Target, the catalytic subunit MoaE of molybdopterin synthase from Alteromonadales: MKNPTTLISIQEHDFDIACEYSKIRKYTQSDGAIVTFTGLVRELTKRGNLRYMELEHYPGMTEKSLMKICKKAREIWPIGIINIIHRTGRLTPDEQIVFVGVSSQHRKAAFASTEYIMDFLKTNAPFWKKEVTLEGEFWVESKSSDKQKADEWLSSD

Starting design, a 63-residue minibinder: DPEGFEFKKENLQGHTKEDFIEFAKIFLKLLEANADNPEARERTLKHFIQFLEVAKKVLEEQQ

The predicted pose of the binder on its target:
């Protein structure tokens, strides 16, 4: 392979974090740091308790958008492996929705690039969601606070 | 009709003119694939129009 490894999957089925972490370990050779983030579906929303959400996207377009984000991150930091899984379709509370794992020779670069990728995924990637609660169905726009919230936690929210 | 979803500048930011051409091809392919599903075809067309409007703004700002 002539390019640094970037793995991107948009999928309906769940994923195994240990397996996805192992993929990073398999491809990295001498990186000293791996940072992972896992996003979960929250039960409590502004519109009441969530029964489920439905995530939609345009296949092909989403993958290209995520690849662009990763290429920009690689221009800023020395990154080894990037592994991104994003679920789509119907998701219920407490299910895993997104995994981002990044390796680098340096701890600071691994943290910063993971944060960068998540921030721009939430704002730039063309996902949209419908939240279904006891009060009804609501299409949700992205929020300016999504970036700030992702920055407060490592590997889970 | 999803009133809460619209293409926005953030969805297209950082993309080139060549990327926008590829996105347009994806929309056209989906319109063909959805020929027998009027609801999906109408939704795809609505999003395609929104995409073109936003893409025009993004490209103008890049120039």
């Amino acid at each position: 392979m002539k390019n640094p490894t970037t793995l991107i999957s948009i999928q309906e089925h769940d994923f195994d974090i240990a397996c996805e972490y192992s993929k990073i370990r398999k491809y990295t050779q001498s990186d000293g740091a791996i940072v992972t983030f896992t996003g979960l579906v929250r039960e409590l929303t502004k519109r009441g308790n969530l029964r489920y959400m439905e995530l939609e996207h345009y296949p092909g377009m989403t993958e290209k958008s995520l690849m662009k984000i990763c290429k920009k991150a690689r221009e800023i930091w020395p990154i080894g492996i990037i592994n991104i899984i994003h679920r789509t379709g119907r998701l219920t509370p407490d299910e895993q929705i997104v995994f981002v794992g990044v390796s680098s020779q340096h701890r600071k670069a691994a943290f910063a690039s993971t944060e960068y990728i998540m921030d721009f995924l939430k704002t730039n990637a063309p996902f949209w969601k419908k939240e279904v609660t006891l009060e009804g169905e609501f299409w949700v726009e992205s929020k300016s606070s999504d970036k700030q919230k992702a920055d407060e936690w490592l590997s889970s929210d | 009709d999803p009133e809460g979803f619209e293409f926005k500048k953030e969805n297209l930011q950082g993309h080139t003119k060549e990327d926008f051409i590829e996105f347009a091809k994806i929309f056209l392919k989906l319109l063909e694939a959805n020929a027998d599903n009027p609801e999906a075809r109408e939704r795809t067309l609505k999003h395609f129009i929104q995409f073109l409007e936003v893409a025009k703004k993004v490209l103008e700002e890049q120039q």

The site centers on the target's Tyr58 loop and the following helix, which carries Met61, Lys64 and Lys68. The binder's second helix lies across this surface, and its N-terminal loop reaches target Trp128. All structures and outcomes here are computed and have not been tested experimentally. Each mutant is built on and compared with the reference, the best design so far; replaced residues are always the binder's.

The first mutant combines Glu10 to Asn, Gly14 to Glu and Phe27 to Trp. Glu10 and Gly14 only graze the target, while Phe27 rests on target Tyr58 and Met61. The predicted effect is strongly negative. No reliable binding geometry emerges, so the cause is unclear, though tryptophan may crowd the space at position 27.

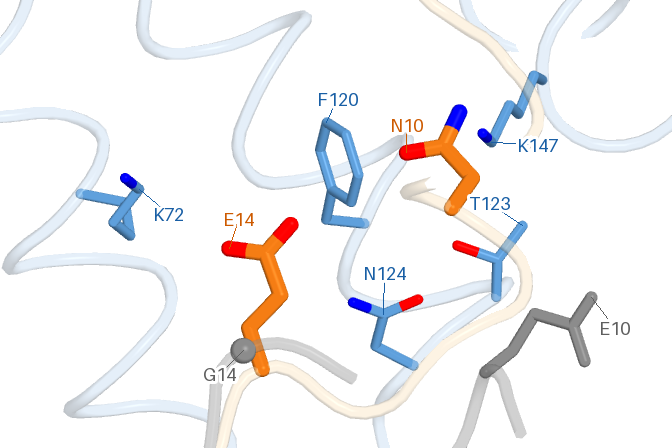
Glu10 to Asn and Gly14 to Glu near target Thr123 and Asn124, overlaid on the earlier pose, with old side chains gray, new ones orange and target residues blue. Throughout, dashed lines are the polar contacts of just the one model drawn; the discussion ignores those that don't recur across predictions.

Next come Lys8 to Ile, Phe23 to Met and Arg43 to Ile. Phe23 lies against target Met61 and Lys64; the other two make only glancing contact. This mutant underperforms badly in silico. Its placement is also uncertain, leaving no contacts to interpret.

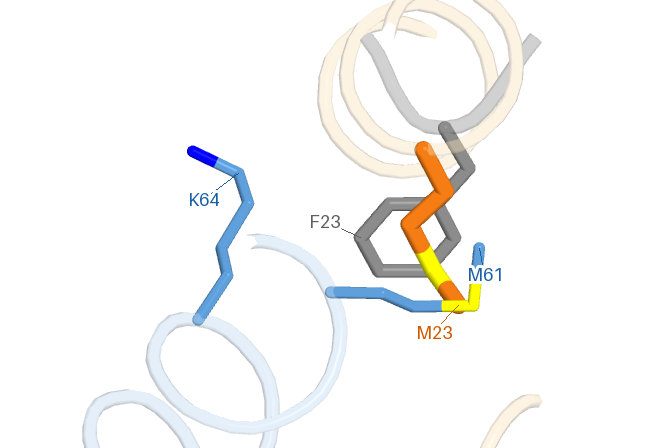
Phe23 to Met beside target Met61 and Lys64, overlaid on the earlier pose.

The third mutant changes Glu3 to Tyr and His15 to Phe. Glu3 brushes target Trp139, and His15 meets target Ser65 and Lys68. The pair is predicted to stabilize the complex and becomes the reference. The binder shifts, and Tyr3 settles among target Leu55, His86, Ile97, Phe127 and Lys129, hydrogen bonding to His86 and pairing backbones with Lys129. Phe15 retains the Lys68 contact. Filling this largely nonpolar pocket probably matters most, although neither replacement is tested alone.

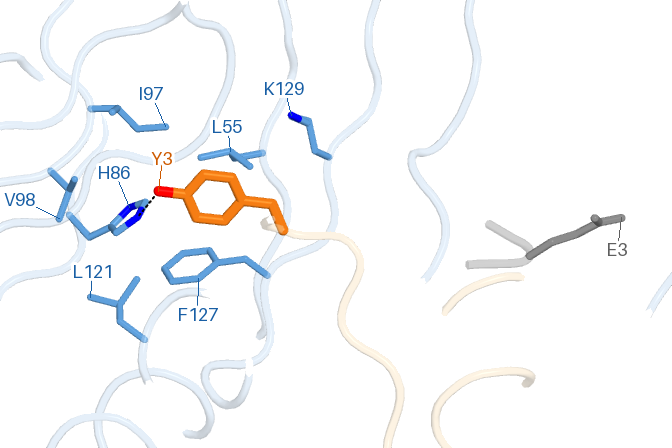
Glu3 to Tyr among target Leu55, His86, Ile97 and Phe127, with the old binder overlaid on the new pose.

Asn11 to Met is then paired with Ala33 to Glu. Asn11 contacts target Asn124, whereas Ala33 has no lasting partner. The combination is computed to be unfavorable. Met11 keeps the contact, but binder Phe5 loses its backbone hydrogen bonds to target Phe127 and Trp128, suggesting a looser N-terminal loop.

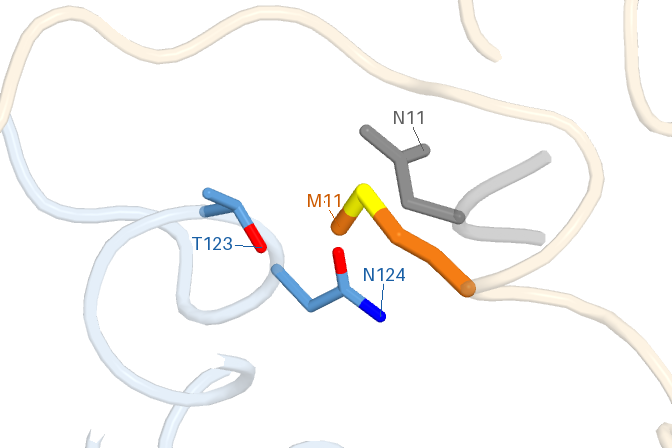
Asn11 to Met near target Thr123 and Asn124.

Asn11 to Met recurs with Asp19 to Glu and Leu30 to Ser. Asp19 forms salt bridges with target Lys64 and Lys68, and Leu30 leans on target Tyr58. This set outperforms the reference in silico and is carried forward. Met11 adds a backbone hydrogen bond to target Lys68, Glu19 keeps the Lys64 bridge, and binder Ile26 joins Ser30 against Tyr58. Some backbone pairing by binder Tyr3 and Phe5 is lost, so the contacts only partly explain the gain. Met11's effect may depend on the accompanying replacements.

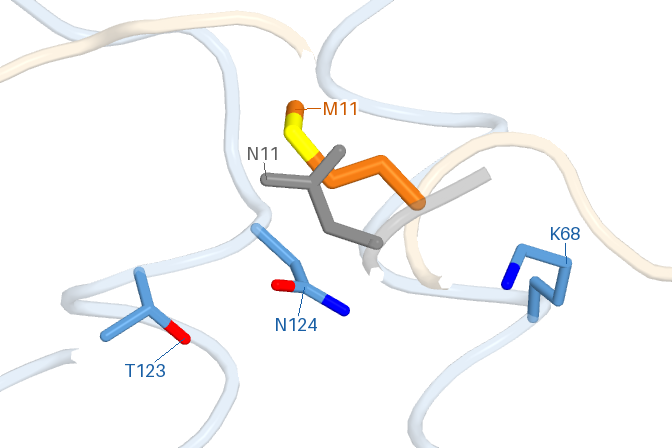
Asn11 to Met with target Lys68, Thr123 and Asn124.

The sixth mutant carries Glu10 to Gln, Phe15 to Trp and Phe23 to Leu. Glu10 sits near the like-charged target Asp151, Phe15 covers target Lys64 and Lys68, and Phe23 meets target Met61 and Lys64. The predicted effect is neutral, and the reference stands. Gln10 hydrogen bonds to target Asn124 and Trp15 adds target Ser65, while Leu23 keeps only Met61; these changes may cancel.

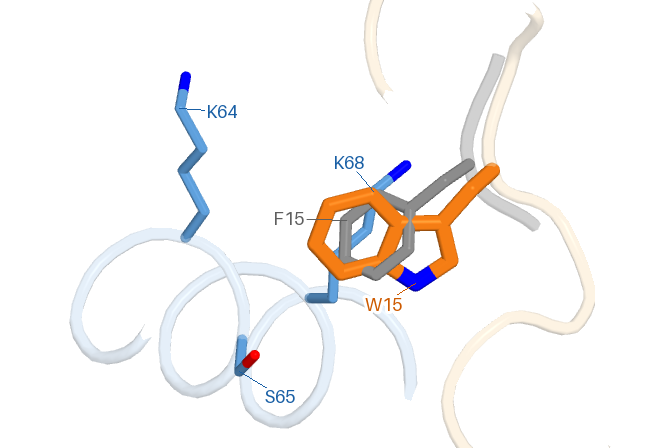
Phe15 to Trp beside target Lys64, Ser65 and Lys68.

Asp1 to Gln, Asp36 to Gly and Gln62 to Arg all alter residues without a persistent target contact. Together they are expected to help greatly, and the mutant becomes the reference. Gln1 merely skims the target near Glu141 and Asp146, but binder Tyr3 regains its backbone pairing and Phe5 contacts target Thr123 and Asn124. Less negative charge near those acidic residues may let the loop settle, though direct contacts explain little.

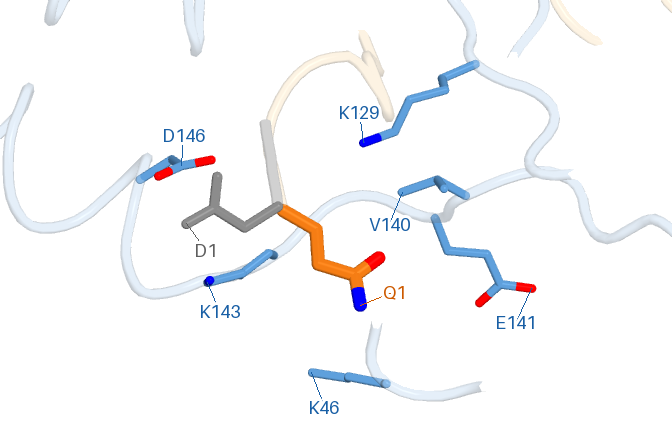
Asp1 to Gln near target Val140, Glu141, Lys143 and Asp146.

The eighth mutant combines Tyr3 to Phe, Phe23 to Met and Arg43 to Tyr. Tyr3 fills its pocket, Phe23 touches target Met61 and Lys64, and Arg43 now forms a salt bridge with target Glu56 while resting on target Trp139. These replacements are predicted to destabilize the complex severely. The binder moves, Phe3 leaves the pocket, Met23 loses Lys64, and Tyr43 lies on target Trp128 and Trp139 without the bridge. Several losses probably contribute.

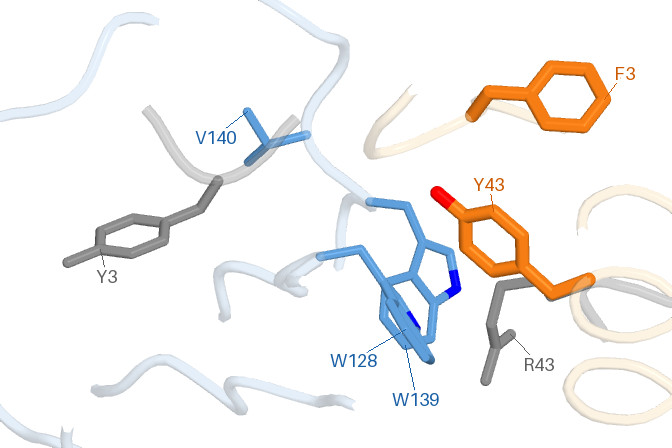
Tyr3 to Phe and Arg43 to Tyr near target Trp128, Trp139 and Val140, with the old binder overlaid on the new pose.

Phe5 to Met is tried with Ser30 to Ala. Phe5 lies along target Thr123 to Pro126 and Trp128, with backbone hydrogen bonds to Phe127 and Trp128; Ser30 touches target Tyr58. The result is computed to be highly unfavorable. Ala30 preserves its contact, but Met5 loses those bonds and much of the packing. A flat ring may hold this segment in register better than a flexible chain.

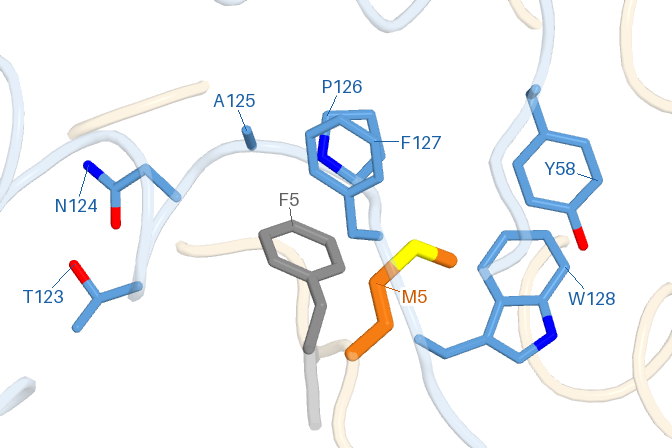
Phe5 to Met near target Tyr58, Pro126, Phe127 and Trp128.

In the tenth mutant, Phe27 to Leu accompanies Arg43 to Lys and Thr44 to Val. Phe27 and Thr44 both contact target Tyr58, the latter with a hydrogen bond, and Arg43 pairs with target Glu56. Although conservative, the set is expected to hurt substantially. Leu27 keeps its partners, but Val44 lacks the hydroxyl and Lys43 forms no salt bridge despite its charge. Precise polar geometry appears to matter here.

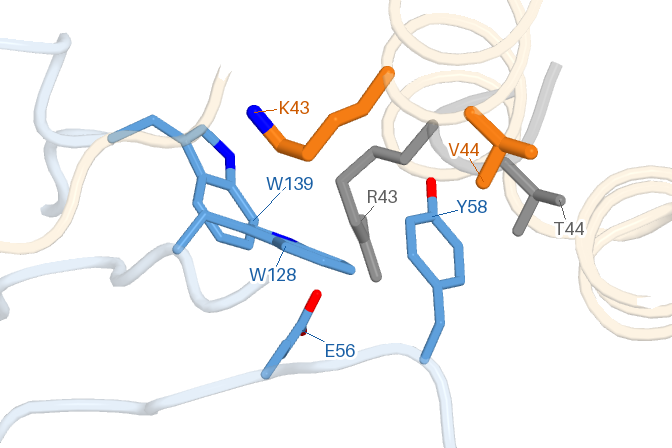
Arg43 to Lys and Thr44 to Val with target Glu56, Tyr58, Trp128 and Trp139.

Gly4 to Tyr, Lys8 to Gly and Ile26 to Tyr follow. Gly4 pairs backbones with target Ser142, Lys8 touches target Lys147, and Ile26 covers target Tyr58, Gly60 and Met61. In silico, the mutant underperforms by a wide margin. Tyr4 trades the hydrogen bond for packing, Gly8 loses contact, and Tyr26 misses Tyr58. Position 4 may need glycine's small size to bring the backbones together.

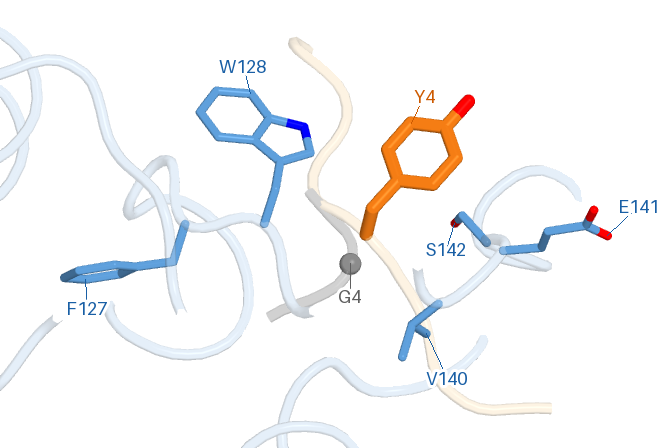
Gly4 to Tyr beside target Val140, Glu141 and Ser142.

The twelfth mutant has Tyr3 to Phe, Met11 to Asn and Ile26 to Gln, changing the pocket residue and side chains that rest on target Asn124 and on target Tyr58 to Met61, respectively. The predicted effect is negative. Phe3 stays in the pocket this time but cannot hydrogen bond to target His86, Asn11 makes only faint contact, and Gln26 leaves Met61. The hydroxyl thus seems dispensable for entering the pocket, though it may help anchor the ring.

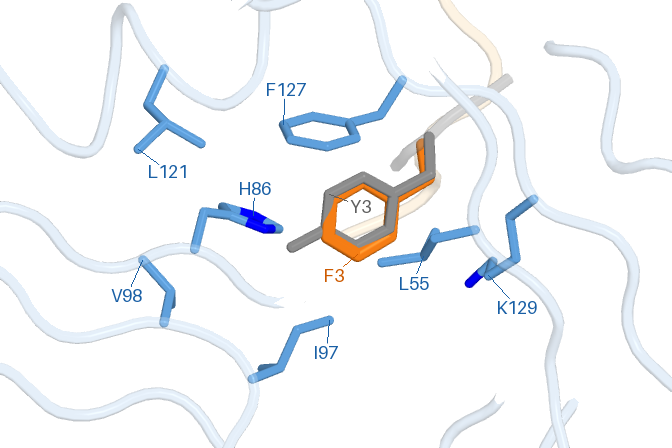
Tyr3 to Phe among target Leu55, His86, Ile97 and Phe127.

Tyr3 to Gln is combined with His47 to Met. Tyr3 occupies the pocket, and His47 both contacts and hydrogen bonds to target Tyr58 and Trp128. A large destabilization of the complex is predicted. The binder is displaced, and each new side chain touches only Trp128. Glutamine likely offers too little nonpolar surface for the pocket, and methionine does not reproduce histidine's hydrogen bonds.

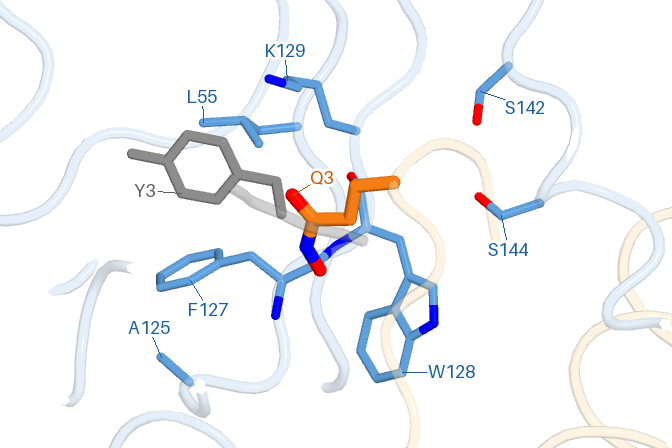
Tyr3 to Gln near target Leu55, Phe127 and Trp128, with the old binder overlaid on the new pose.

The fourteenth mutant joins Tyr3 to Arg, Phe5 to Tyr and Glu10 to Leu, altering both rings that grip the target around Phe127 and a residue grazing target Lys147. It is computed to be very unfavorable. In a shifted pose, Arg3 lies outside the pocket against target Lys143, Tyr5 loses the Phe127 backbone bond, and Leu10 has no steady partner. The pocket probably disfavors a charged group.

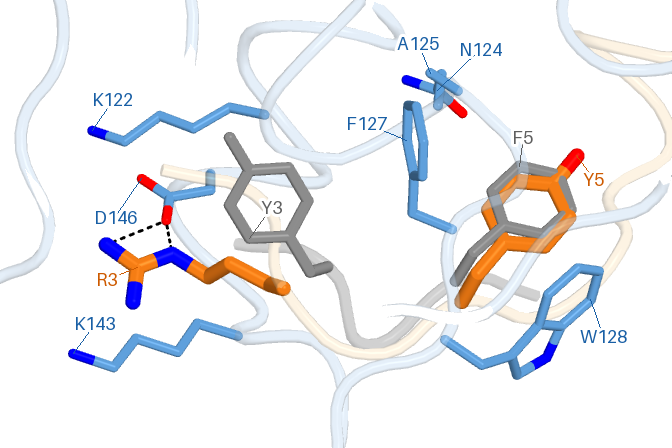
Tyr3 to Arg and Phe5 to Tyr near target Asn124, Phe127, Trp128 and Lys143.

Gln1 to Ser, Phe5 to Arg and Phe27 to Leu come next. Gln1 skims the target, Phe5 lines the target's Pro126 loop, and Phe27 sits on target Tyr58 and Met61. The trio is expected to hurt considerably. The binder repositions, Ser1 loses contact and Arg5 moves to target Trp139, while Leu27 keeps its partners. Loss of the Phe5 anchor is the likeliest cause.

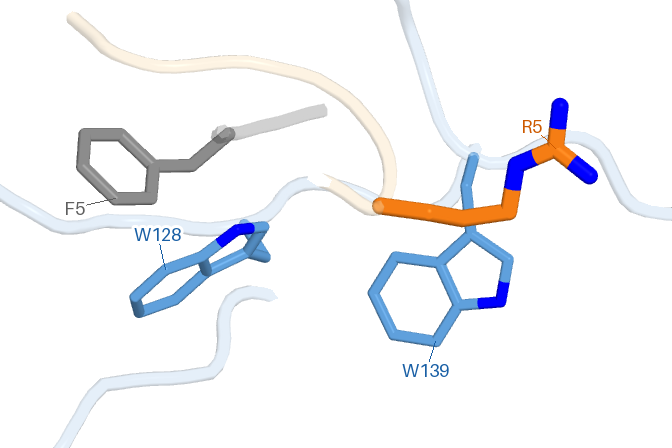
Phe5 to Arg near target Trp128 and Trp139, with the old binder overlaid on the new pose.

The sixteenth mutant carries Met11 to Ala, Phe23 to Met and Arg43 to Glu. Their reference partners include target Asn124, Met61 and Glu56, respectively. The predicted effect is sharply negative. Ala11 and Met23 retain those contacts, but Glu43 sits near the like-charged Glu56, the binder shifts, and its Tyr3 loses target Leu55 and His86. Repulsion plausibly contributes, although Met23 also accompanies a large decline wherever it appears.

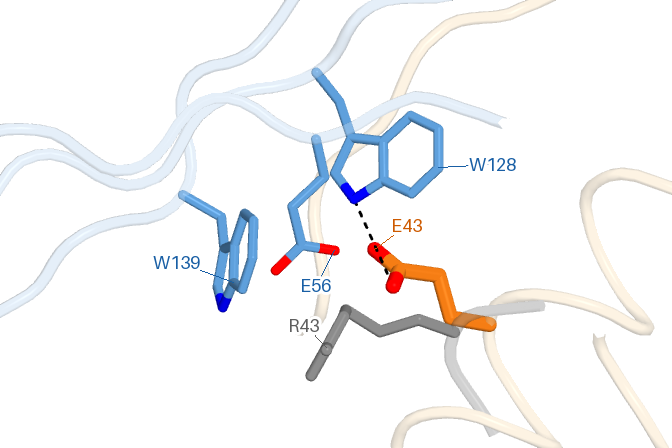
Arg43 to Glu with target Glu56, Trp128 and Trp139.

The best design overall is the seventh mutant, which far outperforms the start in silico and has a confidently modeled interface. It carries Gln1, Tyr3, Met11, Phe15, Glu19, Ser30, Gly36 and Arg62 as replacements.

Final design: QPYGFEFKKEMLQGFTKEEFIEFAKIFLKSLEANAGNPEARERTLKHFIQFLEVAKKVLEERQ

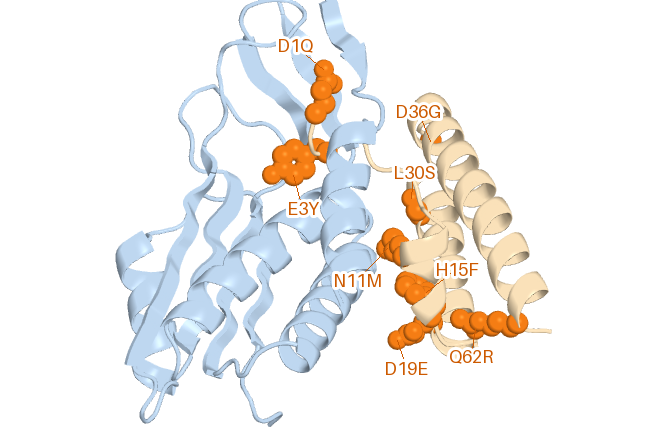
The whole final complex, with the target pale blue, the binder pale orange and side chains differing from the start as orange spheres.

For this target, the predictions favor an N-terminal loop with tyrosine at position 3 for the His86 pocket, glycine at 4 for backbone pairing, and phenylalanine at 5 along the target's Pro126 loop. They favor nonpolar Phe23, Ile26 and Phe27 over target Met61, with acidic residues at 19 and 22 facing target Lys64. Binder Arg43 suits target Glu56, while Thr44 and His47 supply hydrogen bonds to target Tyr58. Replacements to avoid include glutamine or arginine at 3, bulk at 4, methionine at 23, and loss of Phe5 or Arg43. Because every mutant combines replacements, these single-position preferences remain inferences.